Side-chain preferences of a minibinder against a Flavobacteriales lipocalin-like protein

A binder to this site on the lipocalin-like domain-containing protein from Flavobacteriales faces a chemically mixed surface. Aromatic and aliphatic side chains lie among carboxylates, amides and loop backbone, so the binder has to cover nonpolar groups without leaving their polar neighbors cut off from both water and hydrogen-bond partners.

Target sequence: MSRKNLAYLIVFAFFLSFCSLKNEEDVINEHAIIGTWHWKESRGGFSGNEIVTPESTGVTIKLVFGANKKVIVFTNDVETGIYEYTVKMGKTIFDNELHYLLNFNQMSYVILNVDNKEMSIQDNFPDGYVLTYTK

Starting binder sequence: SEEIEEIEEIIEEMEELLDELEEAIERRRRSGGRDPEARAEIRQLLAELYFLLEALRAQLAPVRNRGMPEDVRARAREVLERFNELLREAQ

The two are predicted to dock like this:
Amino acid sequence: MSRKNLAYLIVFAFFLSFCSLKNEEDVINEHAIIGTWHWKESRGGFSGNEIVTPESTGVTIKLVFGANKKVIVFTNDVETGIYEYTVKMGKTIFDNELHYLLNFNQMSYVILNVDNKEMSIQDNFPDGYVLTYTK
Amino acid sequence: SEEIEEIEEIIEEMEELLDELEEAIERRRRSGGRDPEARAEIRQLLAELYFLLEALRAQLAPVRNRGMPEDVRARAREVLERFNELLREAQ
Repeated sequence: MSRKNLAYLIVFAFFLSFCSLKNEEDVINEHAIIGTWHWKESRGGFSGNEIVTPESTGVTIKLVFGANKKVIVFTNDVETGIYEYTVKMGKTIFDNELHYLLNFNQMSYVILNVDNKEMSIQDNFPDGYVLTYTK
Repeated sequence: SEEIEEIEEIIEEMEELLDELEEAIERRRRSGGRDPEARAEIRQLLAELYFLLEALRAQLAPVRNRGMPEDVRARAREVLERFNELLREAQ
């Protein structure tokens, strides 16, 4: 194997490793959100003090994120939408820091935290909500 | 623009449903909570209003970055404030 071919393989392997690390980060973040999430509450809004819950509205919301890059939205157990979603690094309107952004249904959310029990996302625009979901 | 027209349409639908919600809440109150039709209507209206709230938020997000006409912003604020007031009263 010539040194030219070896250098190409090393560079290609580095790009595959970089893409794999990018994919692992995306998969880890997408893996963390894959599954079924139940809306718990939304806080904030125009007054900054609004609290909206399934109890207060009589509305249940379930989000089902699949590995196929689709999210299915159920409202009161009725499917109300199927959307393509992405999880990408990007800047928010709130600061110039990079954050993971969850995008679907023409909405952009800043992922504030996500673990195996809870996910909090923030509307990526002023006067929005911080939405909390549980598994 | 088409985006502003969609926002205004959602606001108008919410205003109509909020009027209906206010009336249903009043009927429930006057019956001492013994009007199952009013209770069912309140539940249905709250779900429809929450769906419109989500649609409104989705339509507002693109135009907030490009500037939104002040009258449209004021109408959106008013309808959302009214929704939150009636949401509390519906409890």

The 91-residue binder meets the target mainly through its second and third helices. All structures and binding outcomes here are computed, with no affinity measurements behind them. Each step makes mutations in the parent sequence, the best binder up to that point, and is judged against it.

The first step, Leu80→Pro, is predicted to weaken binding greatly. Leu80, in the binder's third helix, rests against target Phe46, whereas the proline variant has no reliable bound arrangement. Proline lacks a backbone amide hydrogen, so distortion of the helix is a likely cause.

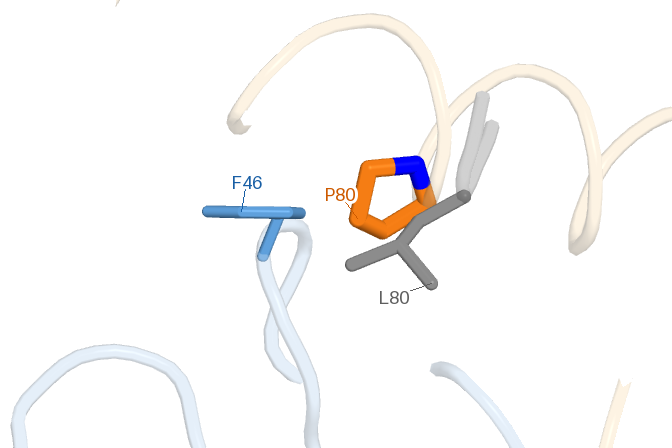
Leu80→Pro is shown beside target Phe46, with the old side chain gray, the new one orange and the target blue. Throughout, dashed lines are the polar contacts of just the one model drawn; only those that persist from model to model count as bonds in the text.

Ala61→Phe + Arg77→Phe comes out far behind in the prediction. Binder Ala61 in helix 2 lies against target Phe125, and binder Arg77 in helix 3 against target Phe46. The variant cannot be placed with confidence. The added rings may crowd these target loops, although neither mutation can be blamed individually.

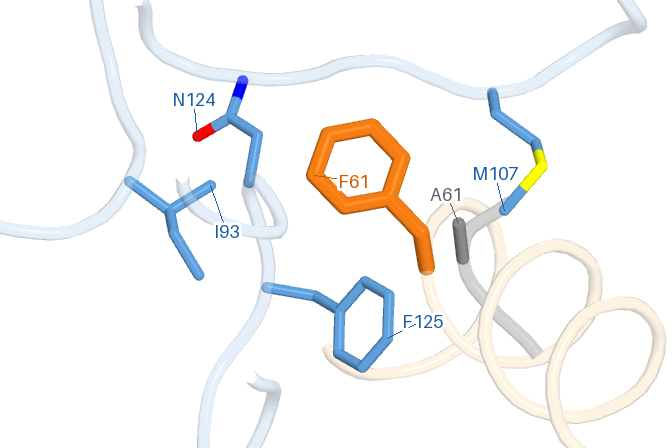
Ala61→Phe is shown with target Ile93, Met107 and Phe125.

Arg57→Tyr + Asn65→Glu is strongly disfavored by the calculation. Binder Arg57 in helix 2 forms a salt bridge with target Asp123 and lies along target Met107, Phe125 and Tyr129, while binder Asn65, in a loop, only grazes target Ile93. No dependable complex emerges, plausibly because the charge pair is lost, though the glutamate may contribute.

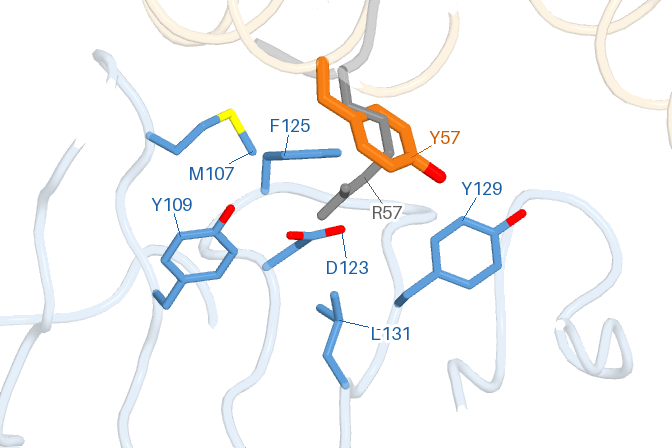
Arg57→Tyr is overlaid on the parent's pose near target Met107, Asp123, Phe125 and Tyr129.

Tyr50→Phe is predicted to strengthen binding greatly, and the variant becomes the parent sequence. The tyrosine, on helix 2, sits among target Trp39, Val52, Val59 and Ile61. Phenylalanine keeps these neighbors and adds target Thr57, while binder Phe51 gains contact with target Val59. This largely nonpolar patch probably suits a ring with no hydroxyl to strip of water.

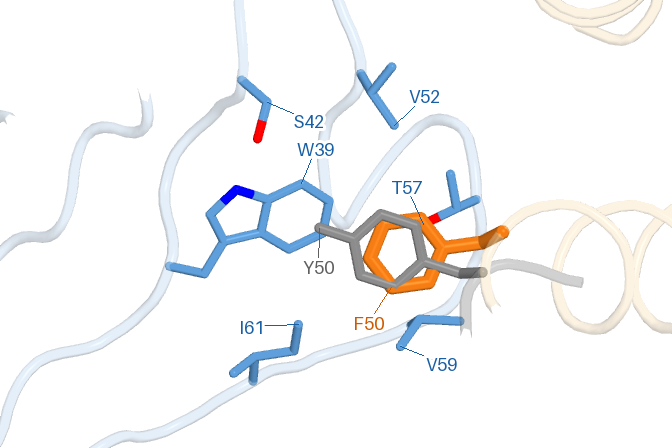
Tyr50→Phe is shown among target Trp39, Val52, Thr57, Val59 and Ile61.

With Ala47→Gly + Leu53→Ile, the design is expected to be a much weaker binder. In the parent's helix 2, Ala47 brushes target Thr57 and Val59, and Leu53 meets target Tyr129. The variant's binding mode is uncertain. Both glycine and β-branched isoleucine are poorer helix formers than the residues they replace, so either could unsettle this helix.

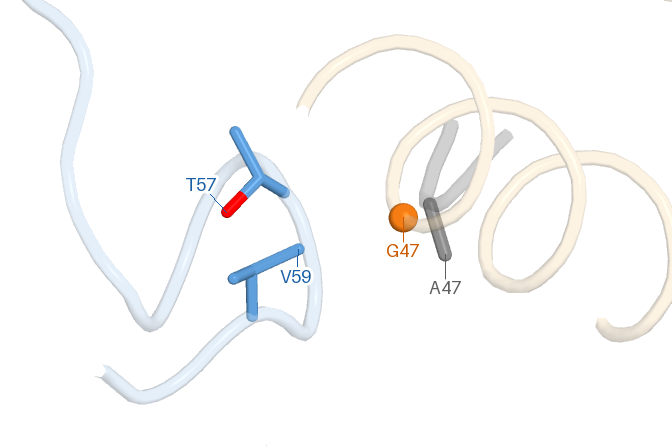
Ala47→Gly is shown with target Thr57 and Val59.

Arg73→Tyr leaves predicted binding about the same and is not kept. This helix 3 position stays against target Phe46, but its salt bridge to target Asp127 becomes a hydrogen bond, and binder Arg77 loses its hydrogen bond to the target Phe46 backbone. Aromatic packing may offset those polar losses.

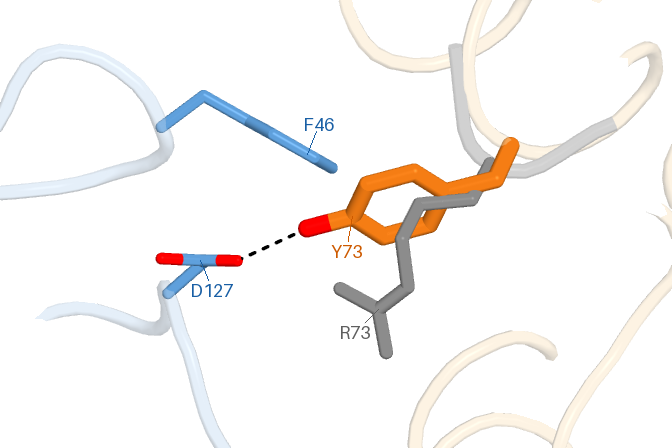
Arg73→Tyr is shown with target Phe46 and Asp127.

The calculation strongly disfavors Ala58→Leu + Arg77→Leu. Binder Leu58 in helix 2 makes fuller contact with target Met107 than alanine does, and binder Arg64 gains a salt bridge to target Asp127. Binder Leu77 still touches target Phe46 but lacks arginine's hydrogen bond to its backbone. These mixed changes do not readily explain so large a setback.

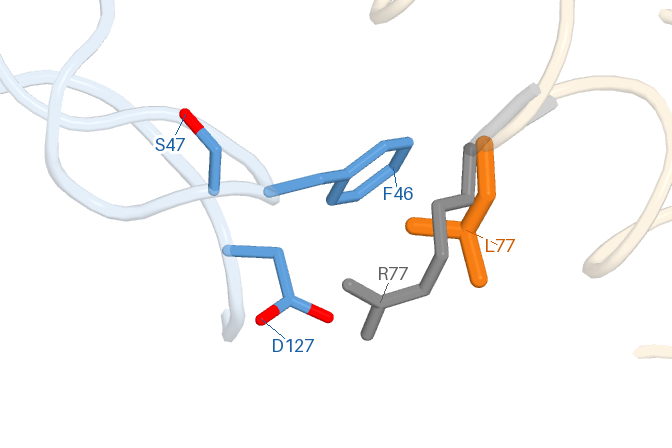
Arg77→Leu is shown with target Phe46, Ser47 and Asp127.

Ala58→Gln + Arg73→Tyr comes out ahead in the prediction, and both mutations enter the parent sequence. Where alanine scarcely reaches target Met107, glutamine lies against it and hydrogen-bonds to the backbone of target Asn105. Binder Tyr73 brings the same contact changes as before. Since it is neutral alone, the gain probably comes from binder Gln58, whose side chain combines reach with a polar tip.

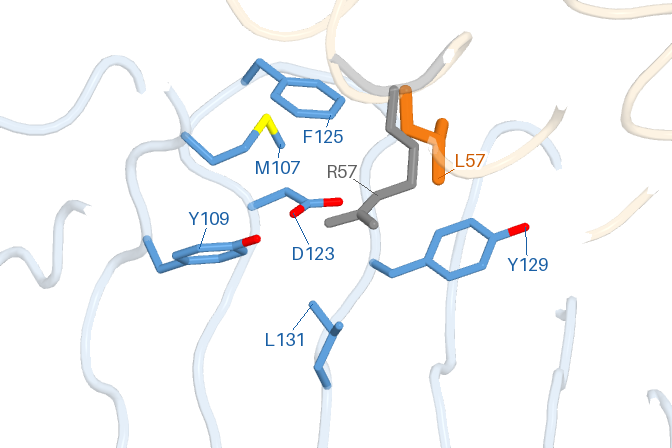
Arg57→Leu is overlaid on the parent's pose near target Met107, Asp123, Phe125 and Tyr129.

A step that precedes that change, Phe51→Asn + Arg57→Leu, is predicted to weaken binding sharply relative to its parent, which carries only Tyr50→Phe. Binder Phe51 covers target Val59 and Thr75, and binder Arg57 pairs with target Asp123 beside target Phe125. The variant has no convincing bound arrangement and is dropped. A polar group facing valine and a nonpolar group facing a carboxylate are both plausible causes.

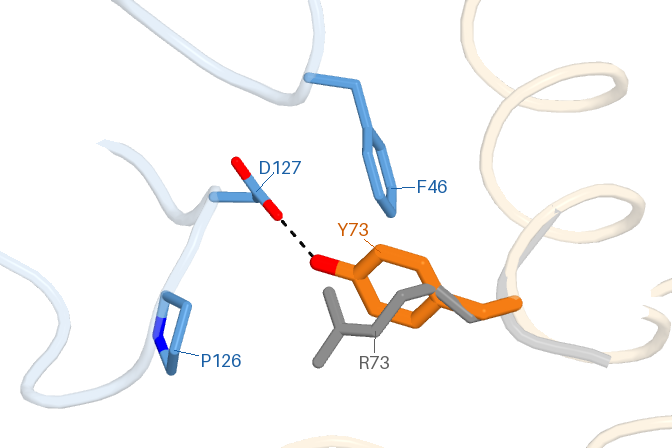
Arg73→Tyr, as combined with Ala58→Gln, is shown with target Phe46, Pro126 and Asp127.

In the parent sequence carrying Gln58 and Tyr73, Arg77→Ala makes little difference to predicted binding and is not retained. Both side chains contact target Phe46. The arginine already lacks its backbone hydrogen bond in this parent, which may be why shortening it costs so little.

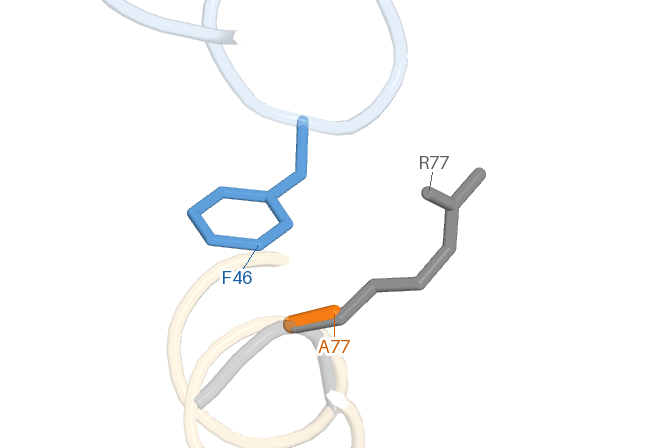
Arg77→Ala is shown beside target Phe46.

Arg43→Lys + Leu87→Phe falls far behind in the prediction. Binder Arg43 in helix 2 only skims target Thr57 and Gly58, while binder Leu87 in helix 3 fits against target Val52 and Ser56. The variant yields no trustworthy complex. The ring may be too bulky there, but its effect is not separated from the lysine's.

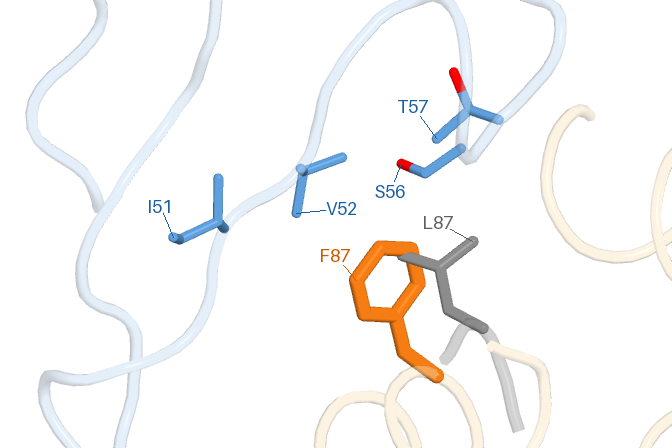
Leu87→Phe is shown with target Ile51, Val52, Ser56 and Thr57.

Leu80→Phe comes out level in the prediction, so the parent stands. The ring keeps leucine's contact with target Phe46, but binder Leu46, Leu53 and Arg57 lose their packing against target Thr57, Tyr129 and Phe125, respectively. Extra bulk appears to bring no net benefit.

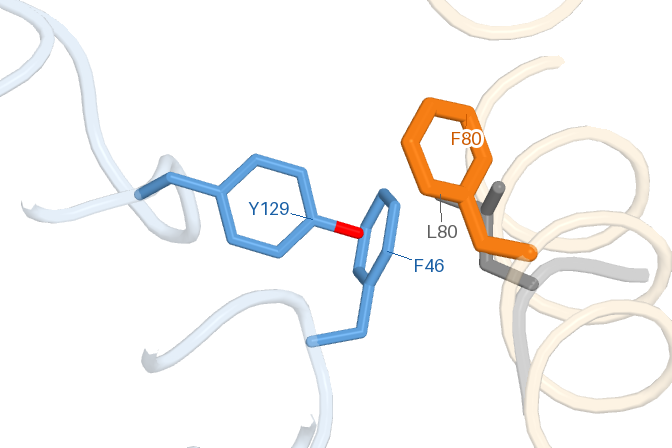
Leu80→Phe is shown with target Phe46 and Tyr129.

Leu80→Ser is favored by the calculation and is carried forward. Serine still touches target Phe46, and binder Leu46 loses contact with target Thr57, so the contacts do not explain the gain. Together with the proline and phenylalanine variants, this suggests that the position needs an intact helix more than a large hydrophobic side chain.

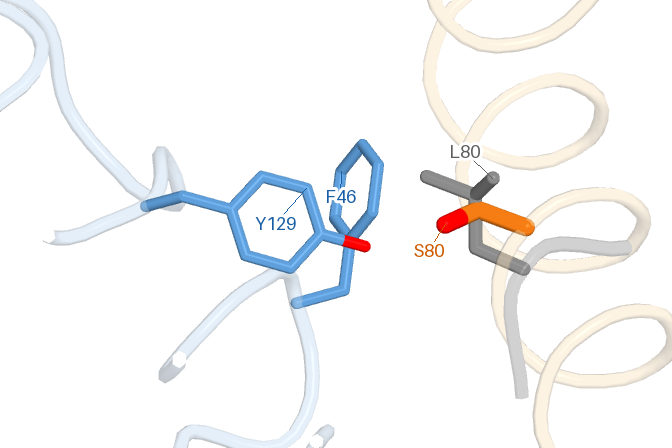
Leu80→Ser is shown with target Phe46 and Tyr129.

Gln58→Tyr + Leu60→Ser is expected to give a stronger binder, and both mutations join the parent sequence. Tyrosine gives up glutamine's bond to the target Asn105 backbone, but still hydrogen-bonds to that residue and lies against both it and target Met107. Serine lightly touches target Phe46, where leucine had no steady contact. Binder Leu56, Arg57 and Ala61 gain packing with target Phe46, Asp123 and Met107, respectively. Helix 2 seems to sit more snugly, though either mutation could be responsible.

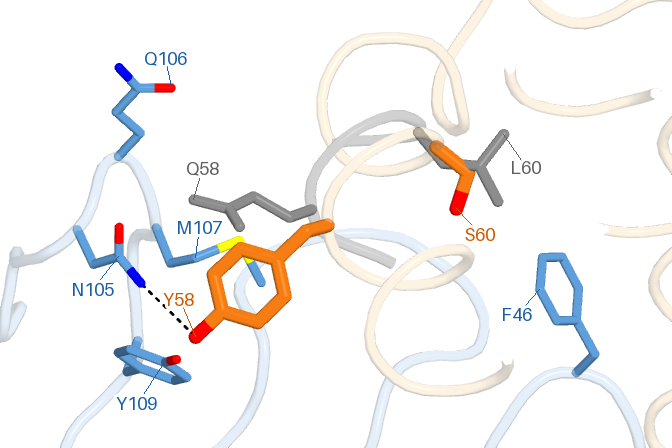
Gln58→Tyr + Leu60→Ser is shown with target Phe46, Asn105 and Met107.

Ser60→Leu + Phe83→Val is predicted to weaken binding. The restored leucine meets target Phe46 more fully, yet binder Leu56 and Met68 lose that ring. In helix 3, valine gives up phenylalanine's marginal contact with target Val52, and binder Asn84 loses its hydrogen bond to the target Ile51 backbone. These losses may outweigh the return of binder Leu46 to target Thr57.

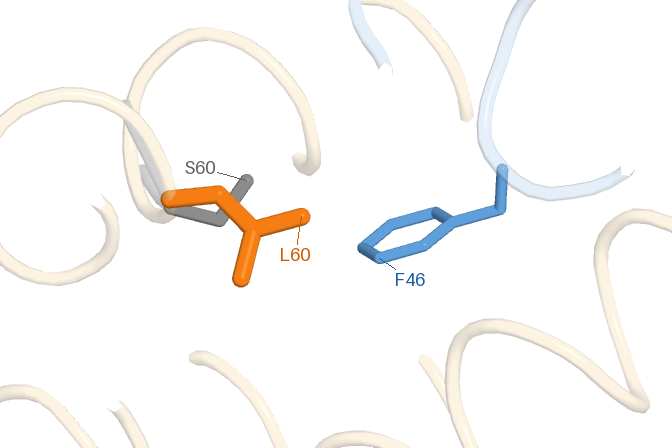
Ser60→Leu is shown beside target Phe46.

The calculation is indifferent to Ala47→Gln + Tyr73→Gly, which is not kept. Glutamine reaches further than alanine, lying against target Gly58 and Val59 and hydrogen-bonding to the Gly58 backbone and target Asn76. Glycine forfeits tyrosine's contacts with target Phe46 and Asp127, and binder Arg77 loses the bond to the target Phe46 backbone that it makes in this parent. Gains and losses may cancel.

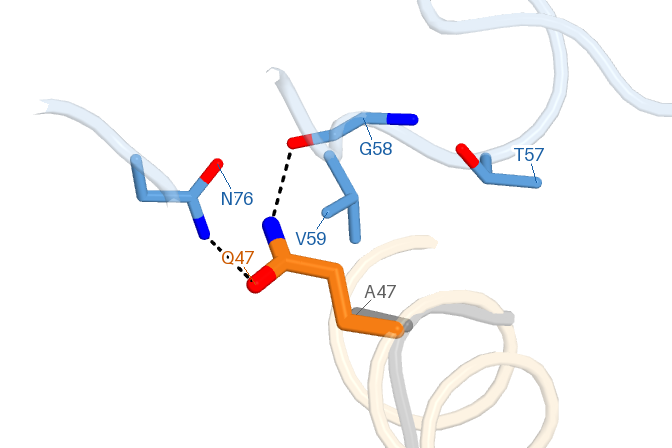
Ala47→Gln is shown with target Thr57, Gly58, Val59 and Asn76.

Leu87→Gln leaves expected binding essentially unchanged, and the parent stands. Leucine's packing against target Val52 and Ser56 gives way to hydrogen bonds with target Ser56 and the target Ile51 backbone, apparently an even trade.

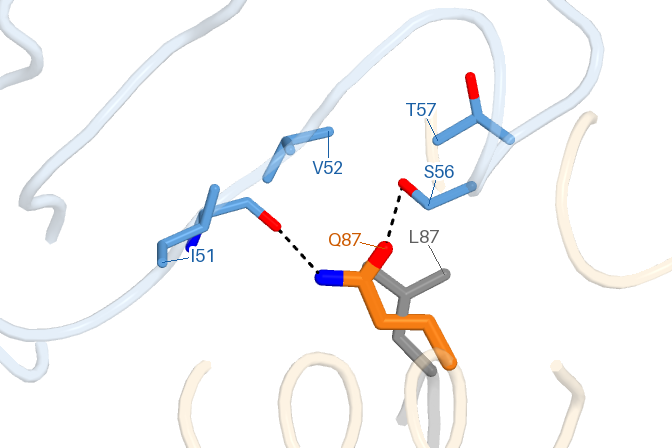
Leu87→Gln is shown with target Ile51, Val52, Ser56 and Thr57.

The best design in the series carries Tyr50→Phe + Ala58→Tyr + Leu60→Ser + Arg73→Tyr + Leu80→Ser. It is predicted to bind far more strongly than the starting design, and its interface is modelled with confidence.

Final binder sequence: SEEIEEIEEIIEEMEELLDELEEAIERRRRSGGRDPEARAEIRQLLAELFFLLEALRYQSAPVRNRGMPEDVYARAREVSERFNELLREAQ

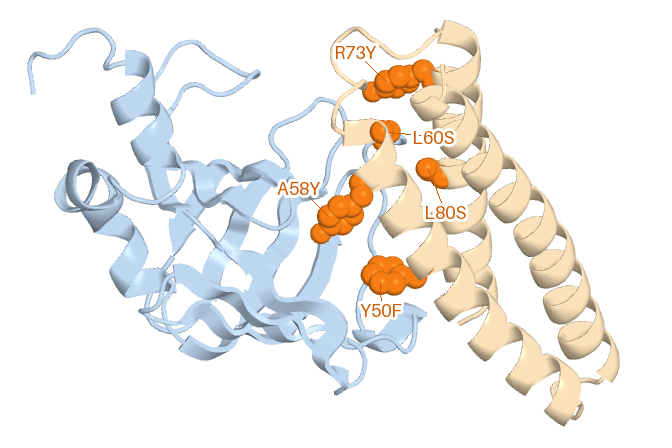
The final complex is shown with the target pale blue, the binder pale orange and the side chains that differ from the start as orange spheres.

The predictions favor a binder whose second helix places a nonpolar ring, Phe50, against target Trp39, Val59 and Ile61, with binder Phe51 alongside. They favor keeping binder Arg57 opposite target Asp123, although it is only ever replaced together with another residue. At binder position 58, they prefer a long side chain that can both cover target Met107 and hydrogen-bond to target Asn105.

Around target Phe46, the favored design uses binder Leu56, Arg64, Met68, Tyr73 and Arg77, with the arginines and tyrosine also making polar contacts to target Asp127. Small serines suit binder position 80 and possibly 60. Binder position 73 accepts arginine or tyrosine, and 87 accepts leucine or glutamine. The predictions argue against proline in helix 3 and, less certainly because the mutations come in pairs, against poor helix formers in helix 2 and bulky rings at binder positions 61, 77 and 87.